# Minibinder variants against a vacuolar ATPase F subunit

The target is the vacuolar H+-transporting two-sector ATPase F subunit from Vulcanisaeta.

Target sequence: MSENVRAVVLGDEHTVYTFKLLGFEGRVINENENILAIIKELSVEEGVGAILITSNLVDRVREDFDKLRMKMRKPMLIEIPSLREMKFKEVNYLAILRSVLGI

Starting binder: GTPEEHKKLDEEADKLVAILVGVADHILKLIKAGGLPQFLDEFNEVKGKFASVLYRLAVDGKTLTVEEKKQVLKDLHDIFIDFVKVYDKVEDAS

Computed backbone of the complex, before any changes:
Amino acid sequence: MSENVRAVVLGDEHTVYTFKLLGFEGRVINENENILAIIKELSVEEGVGAILITSNLVDRVREDFDKLRMKMRKPMLIEIPSLREMKFKEVNYLAILRSVLGI
Amino acid sequence: GTPEEHKKLDEEADKLVAILVGVADHILKLIKAGGLPQFLDEFNEVKGKFASVLYRLAVDGKTLTVEEKKQVLKDLHDIFIDFVKVYDKVEDAS
Repeated sequence: MSENVRAVVLGDEHTVYTFKLLGFEGRVINENENILAIIKELSVEEGVGAILITSNLVDRVREDFDKLRMKMRKPMLIEIPSLREMKFKEVNYLAILRSVLGI
Repeated sequence: GTPEEHKKLDEEADKLVAILVGVADHILKLIKAGGLPQFLDEFNEVKGKFASVLYRLAVDGKTLTVEEKKQVLKDLHDIFIDFVKVYDKVEDAS
């Protein structure tokens, strides 16, 4: 069930569609849209706790995004990698578990 | 389930796991930098849920059905939301 907290994905059609099936909200971003303005608009919407943005979109505004991420404590701004940035199909979950437990 | 369905679900799980690792690390750093140890119990409770799913993937991942993998993805999404809730509390207190 939906909680008070919303997580919104910004990205290409494939990424947005996939994350919406998992329970995220999503918005497909066209090349002419101002990404920083959209982030700022979403950041004042009620209940938005996280905004996830694909790396290709972040790269278009990298310096300004990094500054905004440092200044804007809420919502959490998260860069998500594209599927093409993953070099290996198999992830070592045991190694990740050991890292998580050792943090 | 087909090999294609399994591959898609595995890739989605891998991506969400990577996101969760980064989010957990970020929240812990904020708790420490802010001197806010009162949030460690709630943070560690969510981290325990995440560790449990990671253990299931590590031990049982090769034998999970498509439906079980869909449930893993739902659990990872719910864990993500729980981490965001901890983050919001930490930021409200700082």

All structures and binding outcomes here come from computation, and none has been measured.

## The end of helix 3 and the hydrophobic face of helix 2

The first variant mutates the binder's tyrosine 87 to tryptophan, on helix 3, and ranks far worse than the starting design, which remains the baseline. Tyr87 hydrogen-bonds to the backbone of target Arg73 and rests against target Met76. Tryptophan is bulkier and lacks the hydroxyl, but the prediction is too uncertain to show its contacts.

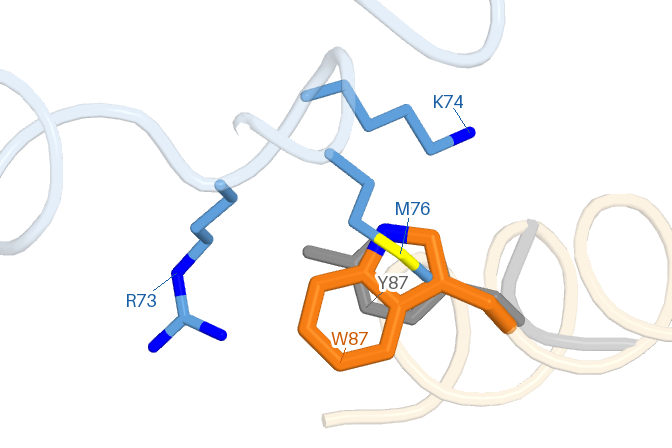
Tyrosine 87 to tryptophan, with the old side chain in gray, the new one in orange, and target Arg73, Lys74 and Met76 in blue. The close-ups each come from a single predicted structure, whose polar contacts are dashed; a bond that most other predictions lack is treated as absent in the text.

Mutating leucine 16 to arginine on helix 1 and leucine 54 to glutamate on helix 2 is predicted to diminish binding sharply. Leu16 normally meets target Leu22 and Phe24, and Leu54 meets target Ile96, Leu97 and Val100. The variant has no reliable placement. Burying charge against these nonpolar patches is probably costly, though either mutation could be responsible.

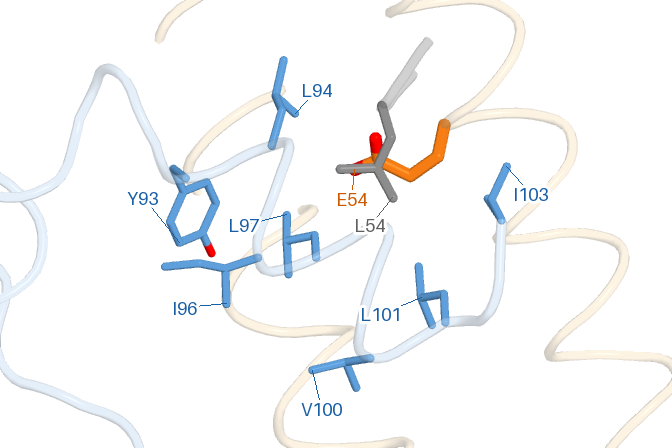
Leucine 54 to glutamate, near target Ile96, Leu97 and Val100.

Leucine 54 to valine, paired with glutamate 91 to histidine on helix 3, ranks far worse. No dependable complex emerges. Valine may be too short for the patch that Leu54 covers, while histidine cannot reproduce the salt bridge from Glu91 to target Arg73. The two effects cannot be separated.

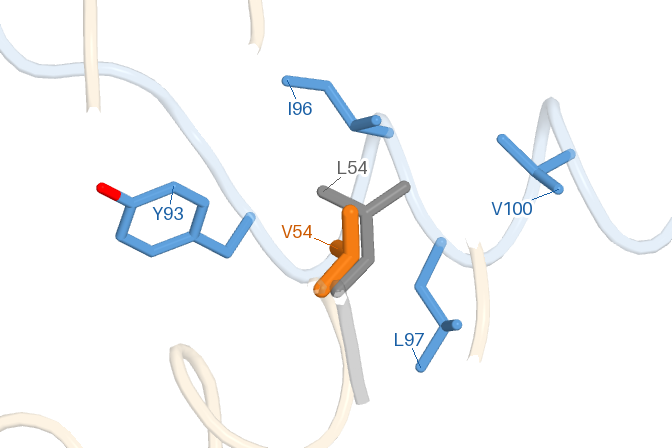
Leucine 54 to valine, beside target Tyr93, Ile96, Leu97 and Val100.

With leucine 57 to valine on helix 2 and valine 84 to serine on helix 3, predicted binding falls steeply. In the baseline, Leu57 touches target Tyr93, and Val84 fits against target Val5, Gly49 and Ala50. Both mutations remove nonpolar surface, a plausible cause, although the new contacts are uncertain.

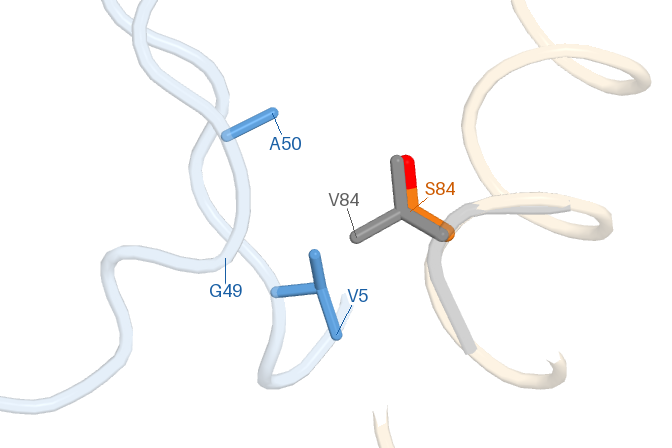
Valine 84 to serine, overlaid on the baseline's pose, with target Val5, Gly49 and Ala50.

Alanine 18 to asparagine on helix 1, together with aspartate 88 to asparagine on helix 3, ranks better and becomes the baseline. Ala18 has no steady partner, whereas Asn18 grazes target Val91 and Ile96. Asn88 stays against target Lys74 but loses a backbone hydrogen bond to it, and binder Lys47 gains a bond to the backbone of target Val100. These small shifts do not clearly explain the gain or credit either mutation.

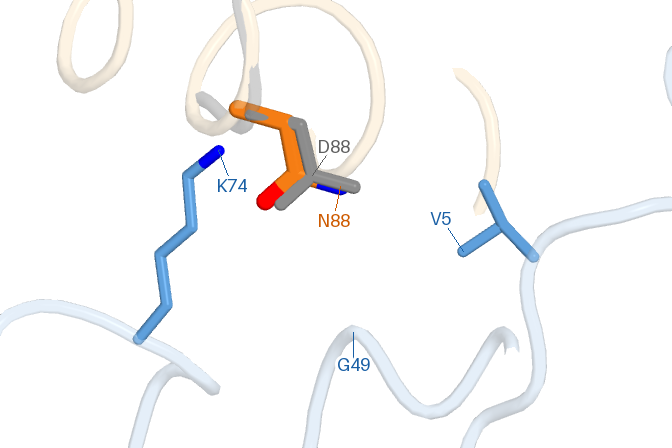
Aspartate 88 to asparagine, near target Val5, Gly49 and Lys74.

On this baseline, tyrosine 87 to tryptophan again ranks far worse. The larger ring spreads over target Arg73, Lys74, Pro75 and Met76, but the hydrogen bond to the Arg73 backbone disappears, and binder Ile81 leaves target Val5. Broader contact apparently cannot replace tyrosine's fit and polar link.

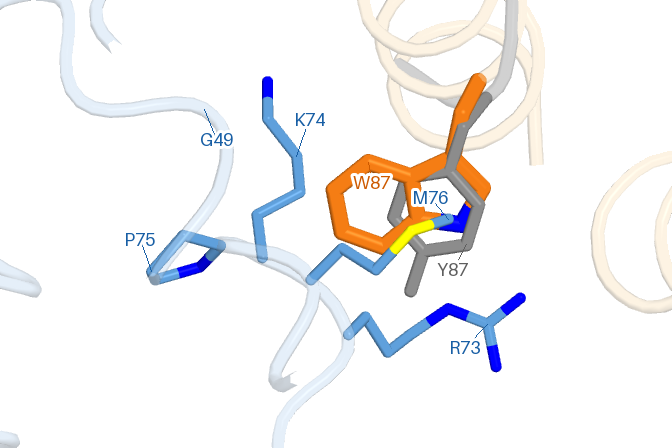
Tyrosine 87 to tryptophan, among target Arg73, Lys74, Pro75 and Met76.

Combining leucine 54 to methionine with glutamate 91 to leucine is predicted to diminish binding greatly. Met54 keeps target Ile96 and Leu97 but trades Val100 for Tyr93. Leu91 stays beside target Arg73 and Lys74, without the salt bridge or backbone hydrogen bond to Arg73. The altered fit at position 54 may matter, but this variant does not isolate it.

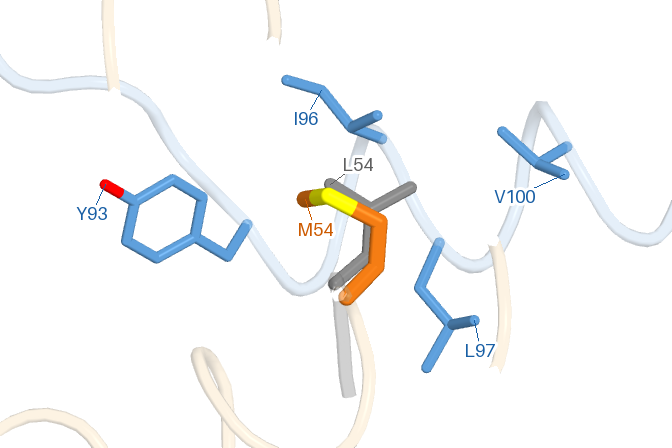
Leucine 54 to methionine, with target Tyr93, Ile96, Leu97 and Val100.

The variant carrying tyrosine 55 to asparagine on helix 2 and aspartate 92 to tryptophan on helix 3 ranks worse. Asn55 still reaches target Leu97, but Trp92 gives up a salt bridge to target Lys74 and finds no lasting partner. Binder Lys47, Ile81 and Glu91 also lose interactions, suggesting a wider loosening.

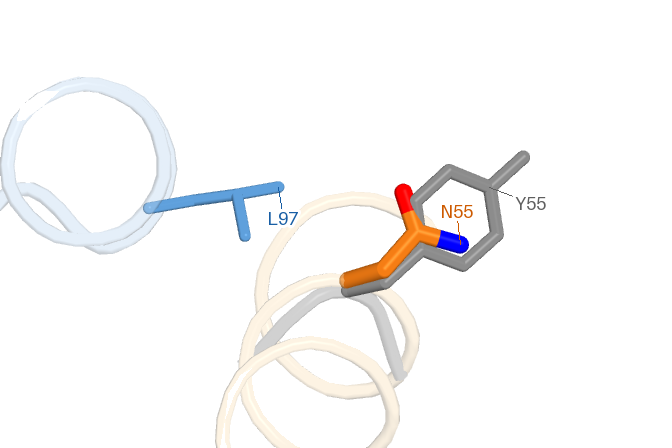
Tyrosine 55 to asparagine, next to target Leu97.

## The middle of helix 3 and the binder's tail

Phenylalanine 80 to leucine, on helix 3, is predicted to diminish binding. Phe80 spans target Ala7, Phe24, Ala50, Leu52 and Ile78, mostly strand residues, while Leu80 retains only Phe24. New contacts from binder Val23, Ala51 and Lys85 do not make up the difference. This hydrophobic pocket seems to need the ring's reach.

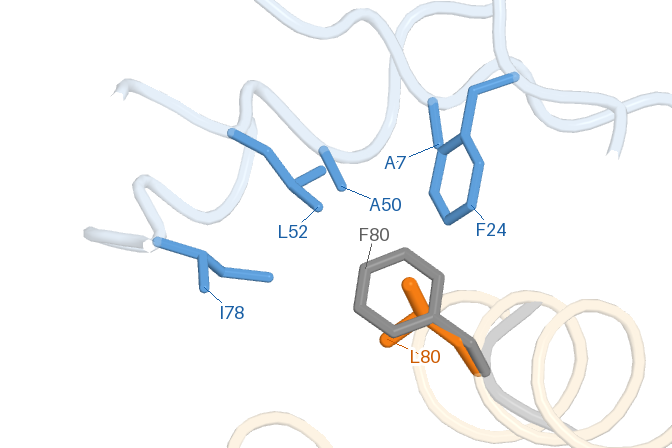
Phenylalanine 80 to leucine, among target Ala7, Phe24, Ala50, Leu52 and Ile78.

At the binder's tail, aspartate 92 to glutamine plus serine 94 to glutamate ranks far worse. Asp92 normally pairs with target Lys74, and Ser94 hydrogen-bonds to target Arg73. The variant cannot be placed with confidence, but moving the negative charge along the tail appears to be no substitute for these particular links.

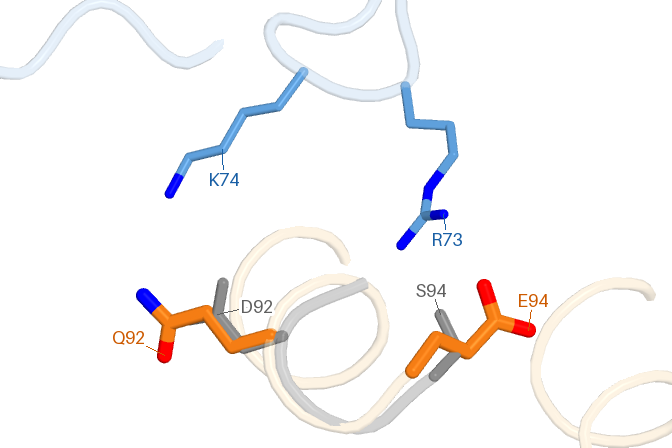
Aspartate 92 to glutamine and serine 94 to glutamate, by target Arg73 and Lys74.

Changing valine 84 to leucine gives a variant that ranks worse. Leu84 adds target Ala50 to valine's contacts with Val5 and Gly49. However, binder Lys15 and Ile81 part from target Leu83 and Val5, respectively, and binder Ser94 loses a hydrogen bond to target Arg73. The longer side chain may push its neighbors out of position.

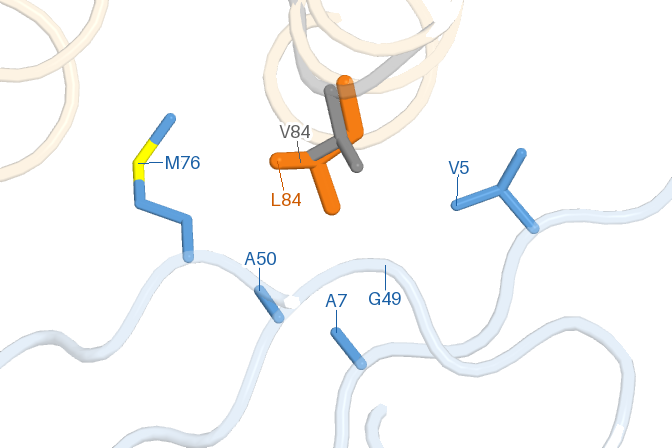
Valine 84 to leucine, facing target Val5, Gly49 and Ala50.

## Helices 1 and 3 along the target's loops and strands

On helix 1, aspartate 14 to alanine is predicted to boost binding greatly and is carried forward. Asp14 touches target Val91 and hydrogen-bonds to target Tyr93. Ala14 instead touches target Phe88 and bonds to Tyr93 through its own backbone, while binder Lys47 loses its bond to target Val100. Removing a charged group from these largely nonpolar surroundings probably lets the helix settle more comfortably.

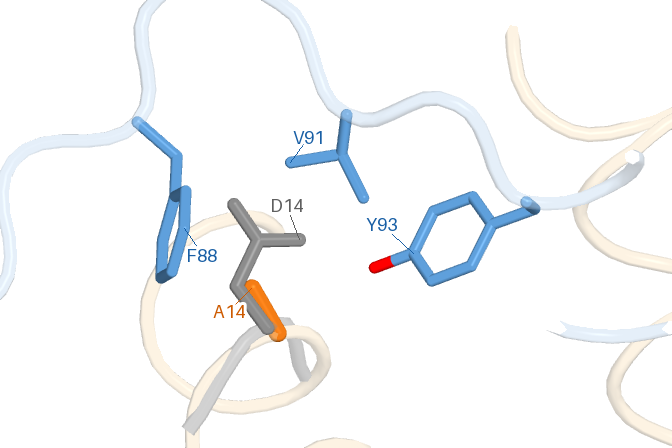
Aspartate 14 to alanine, with target Phe88, Val91 and Tyr93.

Valine 84 to asparagine with tyrosine 87 to glutamate ranks far worse than the new baseline, leaving the binding arrangement uncertain. A polar amide replaces the valine that fits target Val5, Gly49 and Ala50, and a carboxylate replaces the ring lying on target Met76. Either could disrupt the nonpolar face of helix 3.

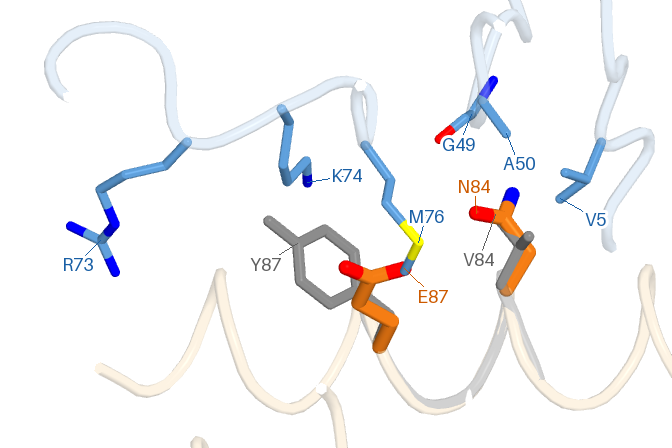
Valine 84 to asparagine and tyrosine 87 to glutamate, overlaid on the baseline's pose, near target Val5, Ala50, Arg73 and Met76.

Mutating valine 23 to isoleucine on helix 1 diminishes predicted binding. Ile23 keeps valine's contact with target Met76 and also reaches Ile78, so the contacts do not explain the decline. Crowding by the added methyl group is one possibility.

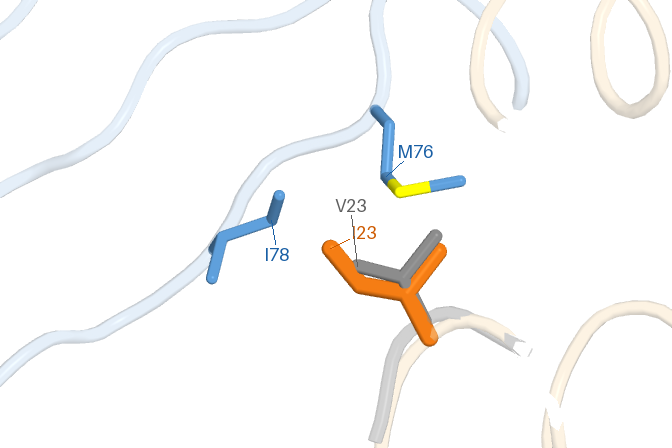
Valine 23 to isoleucine, beside target Met76 and Ile78.

Alanine 58 to phenylalanine on helix 2 and histidine 77 to tryptophan on helix 3 together rank far worse. Ala58 sits against target Tyr93 and Leu94. His77 lies along target Leu22, Gly23 and Phe24 and hydrogen-bonds to the Gly23 backbone. No trustworthy complex is predicted, perhaps because one or both larger rings lack room.

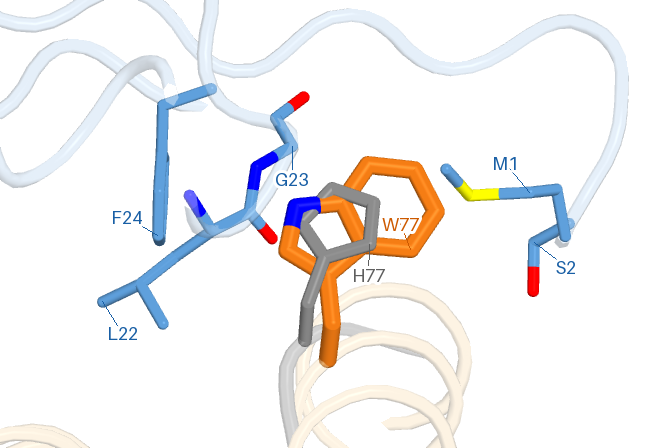
Histidine 77 to tryptophan, near target Leu22, Gly23 and Phe24.

Glutamate 91 to methionine ranks better and joins the baseline. Met91 remains against target Arg73 and Lys74 without the salt bridge, while binder Lys15 gains target Phe88 and binder Ile19 gains target Leu52. The charge at position 91 thus appears dispensable, and a flexible neutral chain may suit the aliphatic stems of the two basic residues.

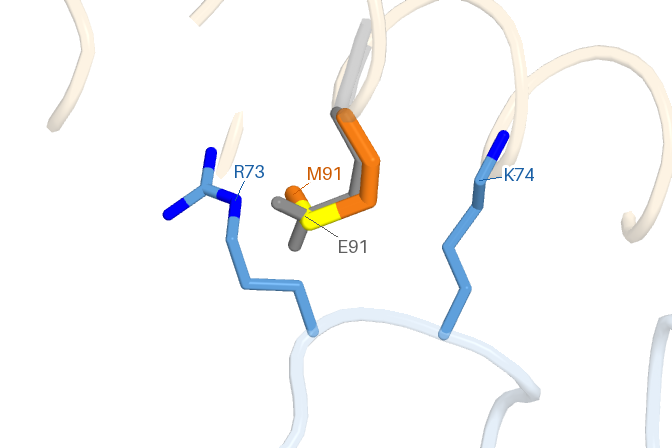
Glutamate 91 to methionine, alongside target Arg73 and Lys74.

Lysine 15 to leucine on helix 1, with methionine 91 to glutamine, is predicted to boost binding, and both mutations are kept. Where Lys15 touches only target Phe88, Leu15 nestles among target Phe19, Pro81, Leu83 and Met86. Gln91 keeps methionine's neighbors and adds hydrogen bonds with target Arg73. Elsewhere, binder Ala14 gains target Val91 and binder Ile19 loses target Leu52. The benefit could come from hydrophobic burial, the new bonds or both.

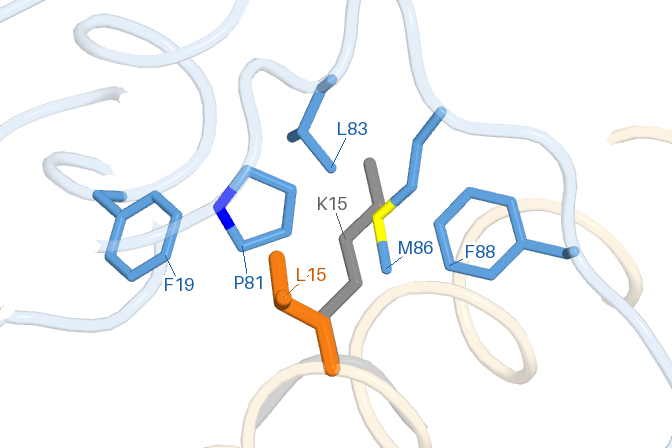
Lysine 15 to leucine, among target Phe19, Pro81, Leu83, Met86 and Phe88.

Alanine 14 to glycine leaves the ranking essentially unchanged, so the baseline keeps alanine. Gly14 loses the contact with target Val91 but preserves the backbone hydrogen bond to target Tyr93. This suggests that the earlier gain owes more to removing aspartate than to alanine's methyl group.

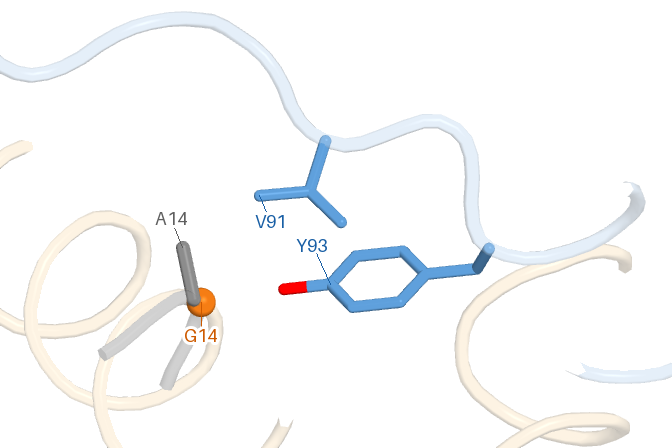
Alanine 14 to glycine, with target Val91 and Tyr93.

## The whole interface

The best design ranks far better than the start and has a confidently predicted interface. It carries aspartate 14 to alanine, lysine 15 to leucine, alanine 18 to asparagine, aspartate 88 to asparagine and glutamate 91 to glutamine.

Final binder: GTPEEHKKLDEEAALLVNILVGVADHILKLIKAGGLPQFLDEFNEVKGKFASVLYRLAVDGKTLTVEEKKQVLKDLHDIFIDFVKVYNKVQDAS

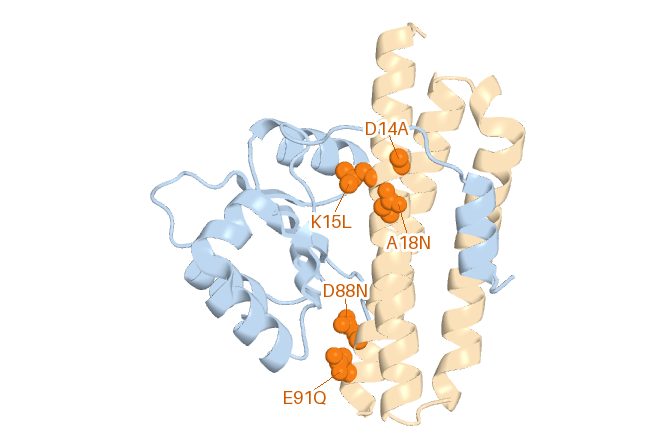
The final complex, with the target in pale blue, the binder in pale orange and side chains that differ from the start as orange spheres.

The predictions favor a closely fitted hydrophobic face across all three binder helices. On helix 1, that means a small, uncharged residue at position 14 beside target Tyr93, and probably leucine at 15 for the patch around target Phe19. Helix 3 does best with phenylalanine at 80 against the target's strands, compact valine at 84, and tyrosine at 87 to reach the backbone of target Arg73. On helix 2, Leu54 is worth keeping against target Ile96, Leu97 and Val100, although all its replacements come with a second mutation.

Around target Arg73 and Lys74, the predictions favor a flexible neutral residue, methionine or glutamine, at binder position 91, with Asp92 and Ser94 retained. They disfavor extra bulk at binder positions 23, 84 and 87, even when it adds contacts. Paired mutations also caution against charged or polar side chains at 16, 54 and 84, and against larger rings at 58 and 77.